Designing a minibinder against an mRNA interferase

A tryptophan sits on one strand of this mRNA interferase from the Terrabacteria group, its broad ring within reach of a binding partner. The site around it takes in a pair of valines and a loop carrying a leucine and a proline. A helical minibinder of 70 residues was modelled against this surface and then varied. Every structure and every change in binding described here was computed, not measured.

Target sequence: MSAARPLLRRGHIVLVDLDPTVGSEAAKTRPAIVVGNNTANAAASRSERGVITVVPLTSNTGRVHEFQVLVTARESGLPRDSKAQAEQVRTVAVSRVTSVVGWLGAEQMGAVDDALRLHLAL

Starting binder: SADEWMKIYGSYSMNLAALLQRALNLGDGDRIQRIFEFNSKKVIRKVLAAIEDDPEFAELAQIIRKYLAQ

Folding the sequences together gives this model.
Amino acid sequence: MSAARPLLRRGHIVLVDLDPTVGSEAAKTRPAIVVGNNTANAAASRSERGVITVVPLTSNTGRVHEFQVLVTARESGLPRDSKAQAEQVRTVAVSRVTSVVGWLGAEQMGAVDDALRLHLAL
Amino acid sequence: SADEWMKIYGSYSMNLAALLQRALNLGDGDRIQRIFEFNSKKVIRKVLAAIEDDPEFAELAQIIRKYLAQ
């Protein structure tokens, strides 16, 4: 049988269901890029209990700092241009990942890697 | 606002339906197939349930039904 949860990989763009705490419009799904190593991603995908490491995307593209990456709608498949905010790299519970909606190619993932290195002083 | 696109549909099923419909409108069948591959059939069935009665998604619903029948 197919796994209940597809294998998450670096470069996947996932929708993360952030728990709404207020109001009827409180379910807030946000896109994020998976940036953790694929060994950890596989473990989290199989267990359905772990965490993954992501860089969130925002549609606010007014300023793109050196530690951020502009991701066009064409490159991402999302309906709007987005900005990857490497300075907001974070873990999320894998159970909060609702779907995989796209992926980045190698050039854009390279840019995300560079933004992470810059932000993290590596 | 920055997150207004993500709020328009209120659920991940409608968000994913919109992305699939955008790919369909652009003629990007490879993206549709990869979205199917990257998501469980349980997720894809929830997308179908969300759109099956909406005529704006009639062609997409047929594509999803064909995929799920495999």

In the starting model, the binder's third helix laid R31, R34, I35 and F38 against that tryptophan, target W103. On the second helix, L16 and L19 met target V101, and on the first, W5 and M6 touched target P79 and T29, respectively. Each mutant was compared with the parent sequence, meaning the best design up to that point.

Given N39->L, the model expected greatly diminished binding. In the loop after the third helix, binder N39 had rested against target V100 and formed a hydrogen bond to its backbone. Leucine is similar in size, but its side chain cannot make that bond, which may explain the loss. The mutant could not be placed reliably on the target, and N39 stayed.

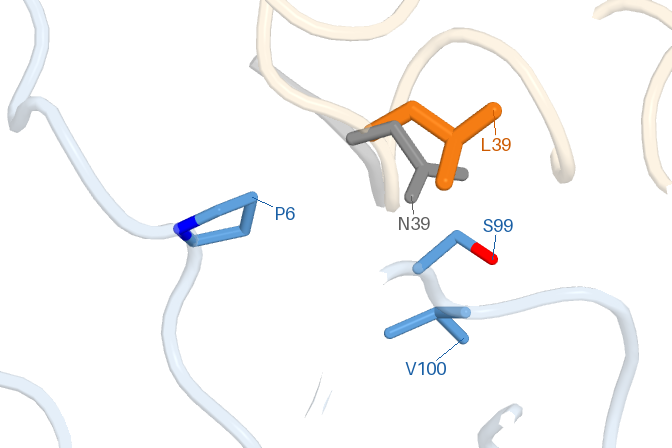
N39->L near target P6, S99 and V100, with the mutant overlaid on the parent's pose, the old side chain in gray, the new one in orange and target residues in blue. These views use one predicted model apiece and draw its polar contacts as dashes; some don't hold up in repeat predictions, and the text doesn't count them.

The binder bearing Y12->P and F38->L far outperformed the parent sequence in predicted binding. On the second helix, proline touched target T98 just as tyrosine had. On the third, leucine kept the phenylalanine's contacts with target V100 and W103 but gave up target H12. Target V101 also changed partners, from binder L16 to I35. The smaller side chains may have let the helices settle more comfortably, though neither substitution can be credited alone. Both were carried forward.

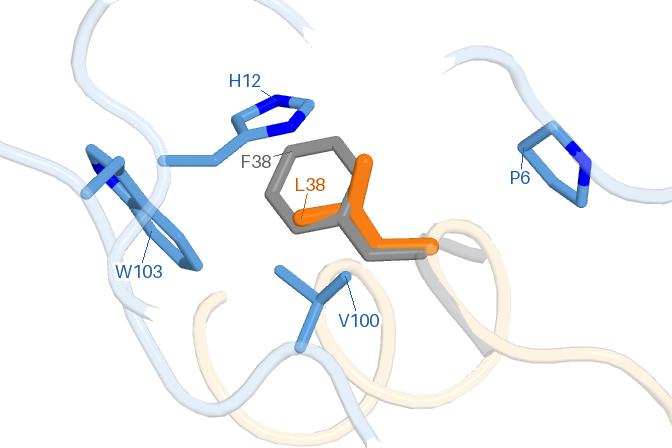
F38->L beside target P6, H12, V100 and W103.

Predicted binding under R34->P was impaired. Arginine and proline both lay against target W103, so the contacts did not explain the difference. The likelier cause was within the binder's third helix, since proline lacks the backbone hydrogen that helps hold a helix together. R34 was retained.

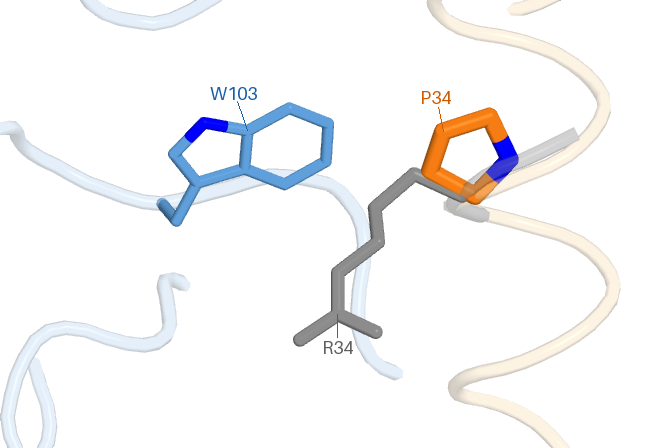
R34->P beside target W103.

R31->M produced much looser modelled binding than the parent sequence. Binder R31, also on the third helix, had leaned on target W103, while the mutant had no dependable placement. Methionine can mimic the greasy stem of arginine but not its charged tip, so the tip may have mattered. R31 had hydrogen bonded to the backbone of target S76 in the starting design, although that bond was not seen in this parent. The arginine stayed.

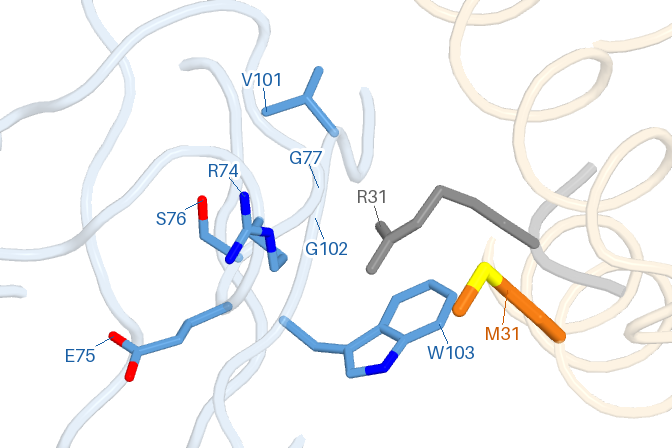
R31->M with target S76, W103 and their neighbors.

Relative to the parent sequence, W5->L did not appreciably alter the predicted association. On the first helix, the tryptophan had touched target P31, L78 and P79. Leucine held on to target P31 and met T58 and S59 instead. A smaller hydrophobic side chain apparently found enough alternative packing to compensate, but with no clear gain, W5 remained.

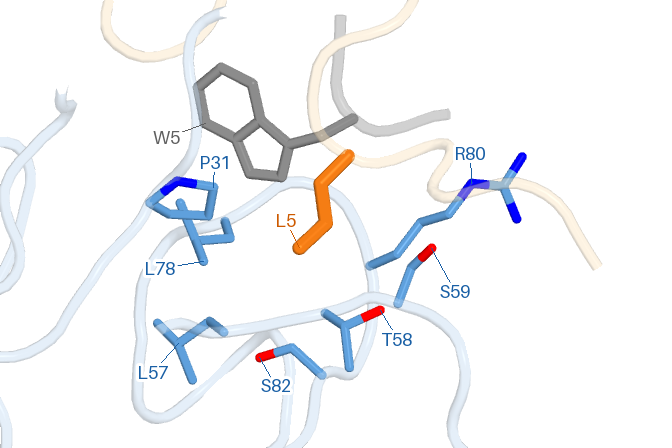
W5->L among target P31, T58, S59 and L78.

Following L19->V, the binder was predicted to hold the target much more tightly. From the second helix, leucine had contacted target L78 and V101, and valine reached both along with P79. Elsewhere, binder L16 regained target V101, binder I35 moved from target V101 to W103, and binder R22 moved from target P79 to A73. Such widespread changes suggest that the shorter side chain let the helices seat better on this hydrophobic patch. V19 joined the parent sequence.

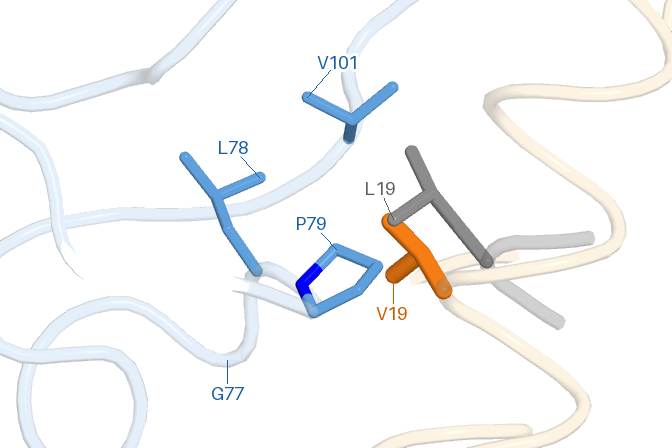
L19->V with target G77, L78, P79 and V101.

With A2->G, the expected binding was essentially unaltered. The alanine, in the binder's opening loop, had no lasting contact with the target, and glycine only grazed target R30. Removing a methyl group there seemed to matter little, and the substitution was not kept.

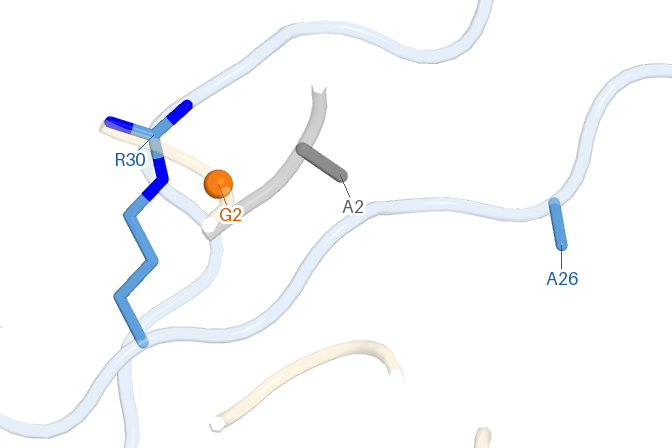
A2->G near target A26 and R30.

The mutant bearing A2->N also performed like the parent sequence in the prediction. Where alanine had made no regular contact, asparagine brushed target T58, without a steady hydrogen bond for its amide. The position appeared to lie at the fringe of the interface, and A2 stayed.

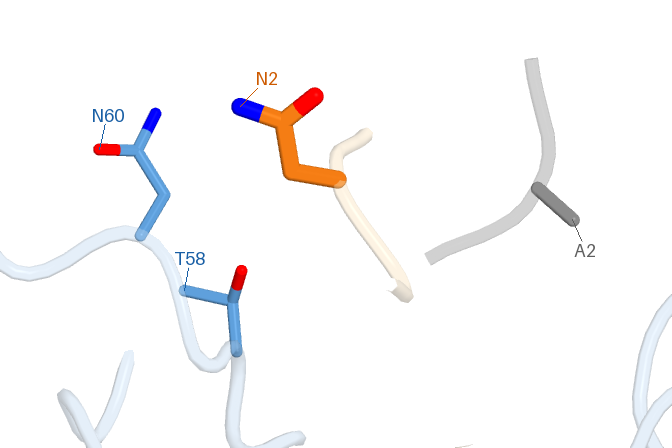
A2->N near target T58 and N60, with the parent overlaid on the mutant's pose.

Computed binding under N39->W was severely impaired. In the parent sequence, this loop asparagine sat against target S99 and V100 and still bonded to the V100 backbone. With tryptophan, no trustworthy arrangement of the complex emerged. Both a medium and a large hydrophobic replacement had now fared badly, which pointed to a need for the small polar amide. N39 was kept.

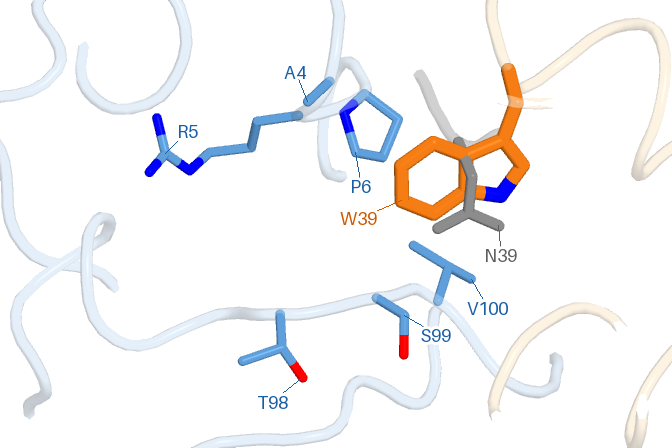
N39->W with target P6, T98, S99 and V100.

R22->E, compared with the parent sequence, gave looser predicted binding. The arginine had reached from the second helix to target A73, whereas glutamate found no stable partner, and binder V19 lost target P79. Glutamate is shorter and oppositely charged, and either difference could have unsettled this edge of the site. The substitution was dropped.

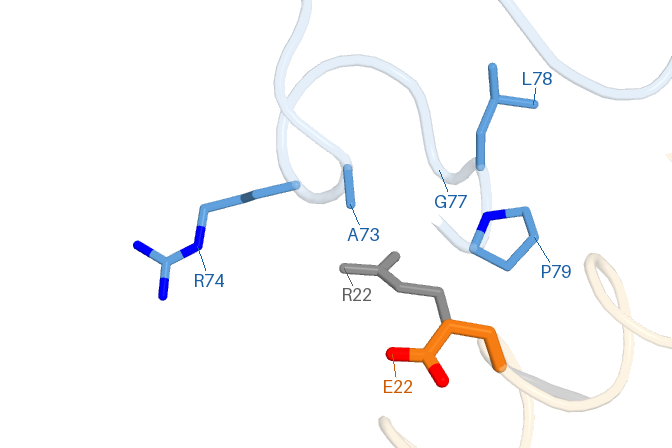
R22->E near target A73, R74, L78 and P79.

N15->F strengthened the modelled association with the target. The asparagine on the binder's second helix had only skimmed target L15. Phenylalanine nestled against target L15, P31, L78, P79 and V101, all nonpolar, so the gain plausibly came from filling a hydrophobic hollow that a small amide suited poorly. Binder W5 shifted from target L78 to L57, where it also made a backbone hydrogen bond. Binder A18 picked up target P79, and binder P12 left target T98. F15 was carried forward.

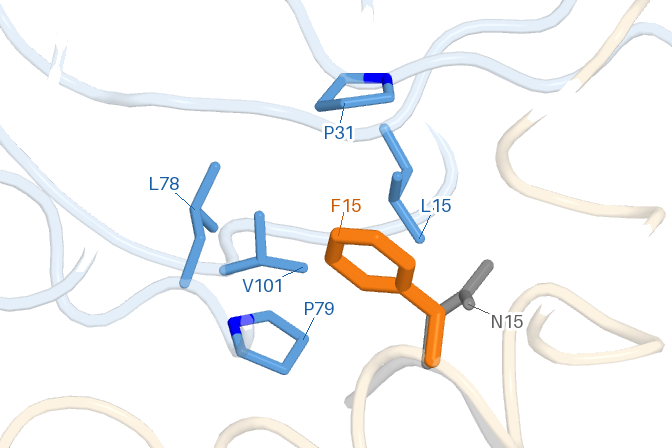
Binder N15->F among target L15, P31, L78, P79 and V101.

After D3->A and E4->D, the binder was expected to bind about as tightly as the parent sequence. In the opening loop, D3 had touched target K28 and R30 and hydrogen bonded to the T29 backbone, while alanine kept only R30. On the first helix, E4 had hydrogen bonded to target T58, while the shorter aspartate merely brushed target A27. Exposed polar bonds compete with water and may have been worth little here, though the two substitutions could also have offset each other. Neither was kept.

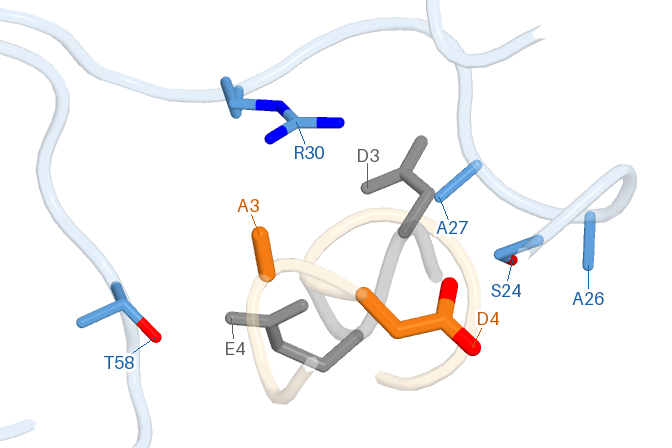
D3->A and E4->D near target A27, R30 and T58, with the parent overlaid on the mutant's pose.

Given N25->K, the model expected about the same binding. Neither side chain at this position on the second helix made sustained contact with the target, so the added charge probably had nothing to act on. N25 remained.

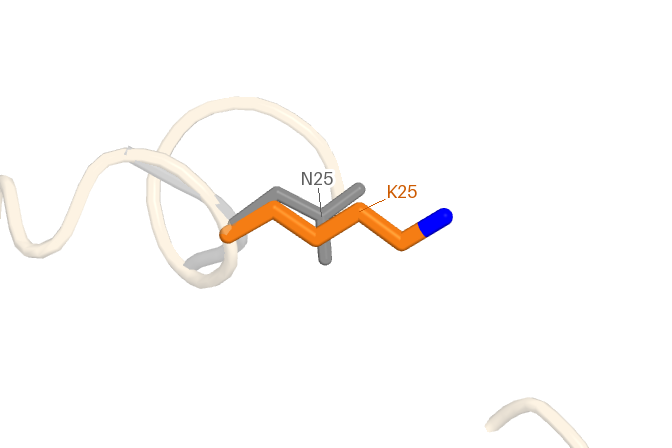
N25->K on the binder, with no target residue close enough to draw.

The binder carrying W5->Y roughly matched the parent sequence in computed binding. By now the first helix's tryptophan lay against target P31, L57, T58, S59, R80 and S82, with a hydrogen bond to the L57 backbone. Tyrosine kept the packing with target P31, T58 and S59, and hydrogen bonded to S82 and to the backbones of T58 and S59. Binder F15 lost target P31. The new polar bonds seemed to balance the reduced packing, and W5 stayed.

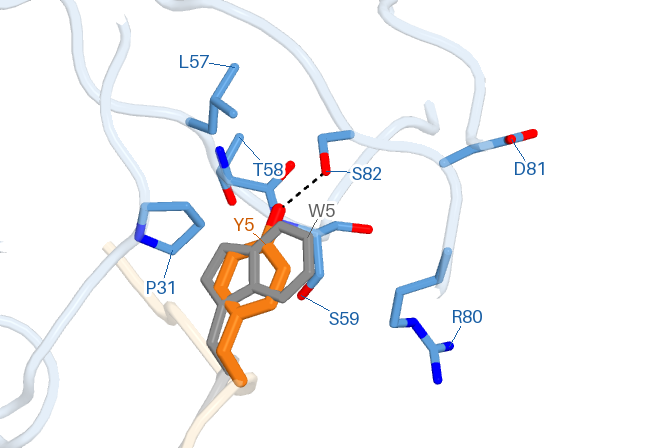
W5->Y among target P31, L57, T58, S59, R80 and S82.

Under F15->S and L16->K together, predicted binding was greatly impaired. On the second helix, serine barely reached target L15, where phenylalanine had spanned the whole hydrophobic hollow. Next to it, lysine met target S99, where leucine had covered V101. The binder shifted on the target: its W5 traded the packing and hydrogen bond at target L57 for contact with L78, and its A18 lost target P79. Putting polar groups on a greasy surface was the probable cost, though the share of each substitution was unknown. Both were discarded.

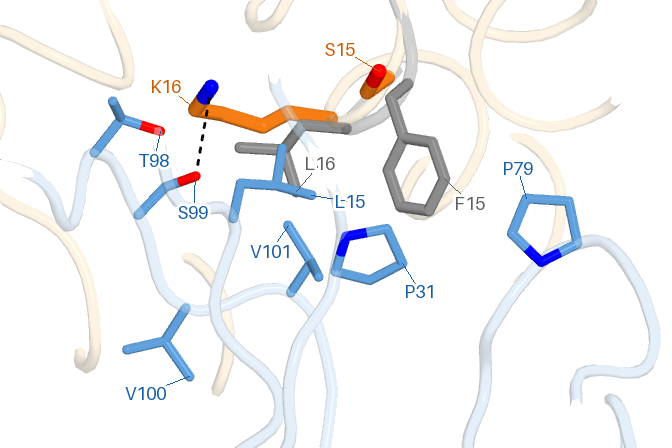
Binder F15->S and L16->K with target L15, P31, P79, S99 and V101.

L16->F produced modelled binding about equivalent to that of the parent sequence. The larger ring kept the leucine's contact with target V101 and added S99, but its neighbor on the second helix, binder F15, lost target V101. The two rings may have competed for the same surface. L16 was retained.

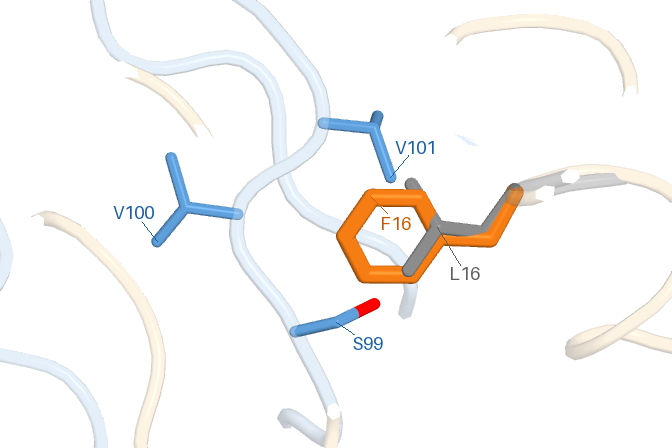
L16->F beside target S99, V100 and V101.

Relative to the parent sequence, K66->E left the predicted association about the same. This position on the binder's fifth helix had no steady contact with the target before or after, which probably explains why reversing its charge did so little. K66 stayed.

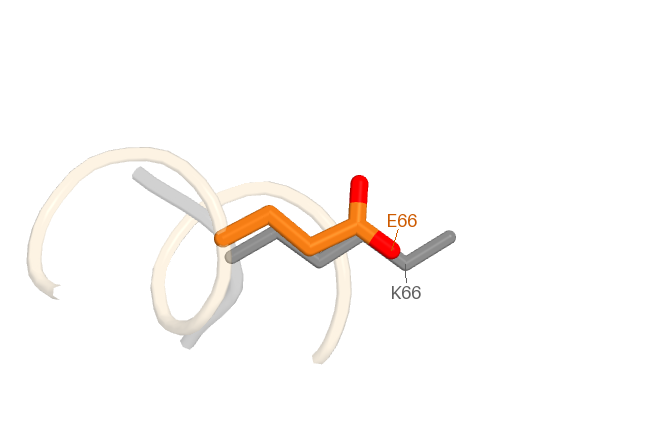
K66->E on the binder, with no target residue close enough to draw.

The best design overall carried Y12->P, N15->F, L19->V and F38->L. It ranked far above the starting binder in predicted binding, and its interface was modelled with confidence.

Final binder: SADEWMKIYGSPSMFLAAVLQRALNLGDGDRIQRIFELNSKKVIRKVLAAIEDDPEFAELAQIIRKYLAQ

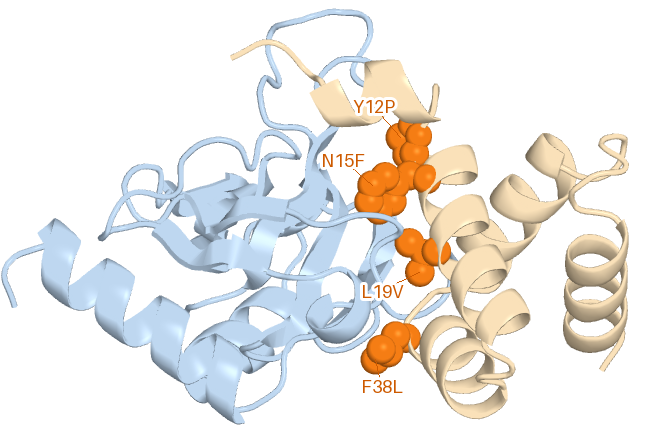
The whole final complex, with the target in pale blue, the binder in pale orange and the side chains that differ from the start as orange spheres.

The predictions favored a binder whose second helix presented well-sized hydrophobic side chains to target L15, P31, L78, P79 and V101. That meant an aromatic ring at binder position 15, a compact valine at 19, and leucine or phenylalanine at 16, with arginine at 22 reaching target A73. Proline at 12 and leucine at 38 were favored as a pair. Around target W103, the preferred binder kept R31, R34, I35 and L38, followed by an asparagine at 39 to hydrogen bond with the backbone of target V100.

The models were more permissive at binder position 5, where tryptophan, tyrosine and leucine each served, and were indifferent to the substitutions tried at 2, 3, 4, 25 and 66. They argued against hydrophobic replacements for N39, methionine at 31, proline at 34, glutamate at 22, and polar side chains at 15 and 16 together.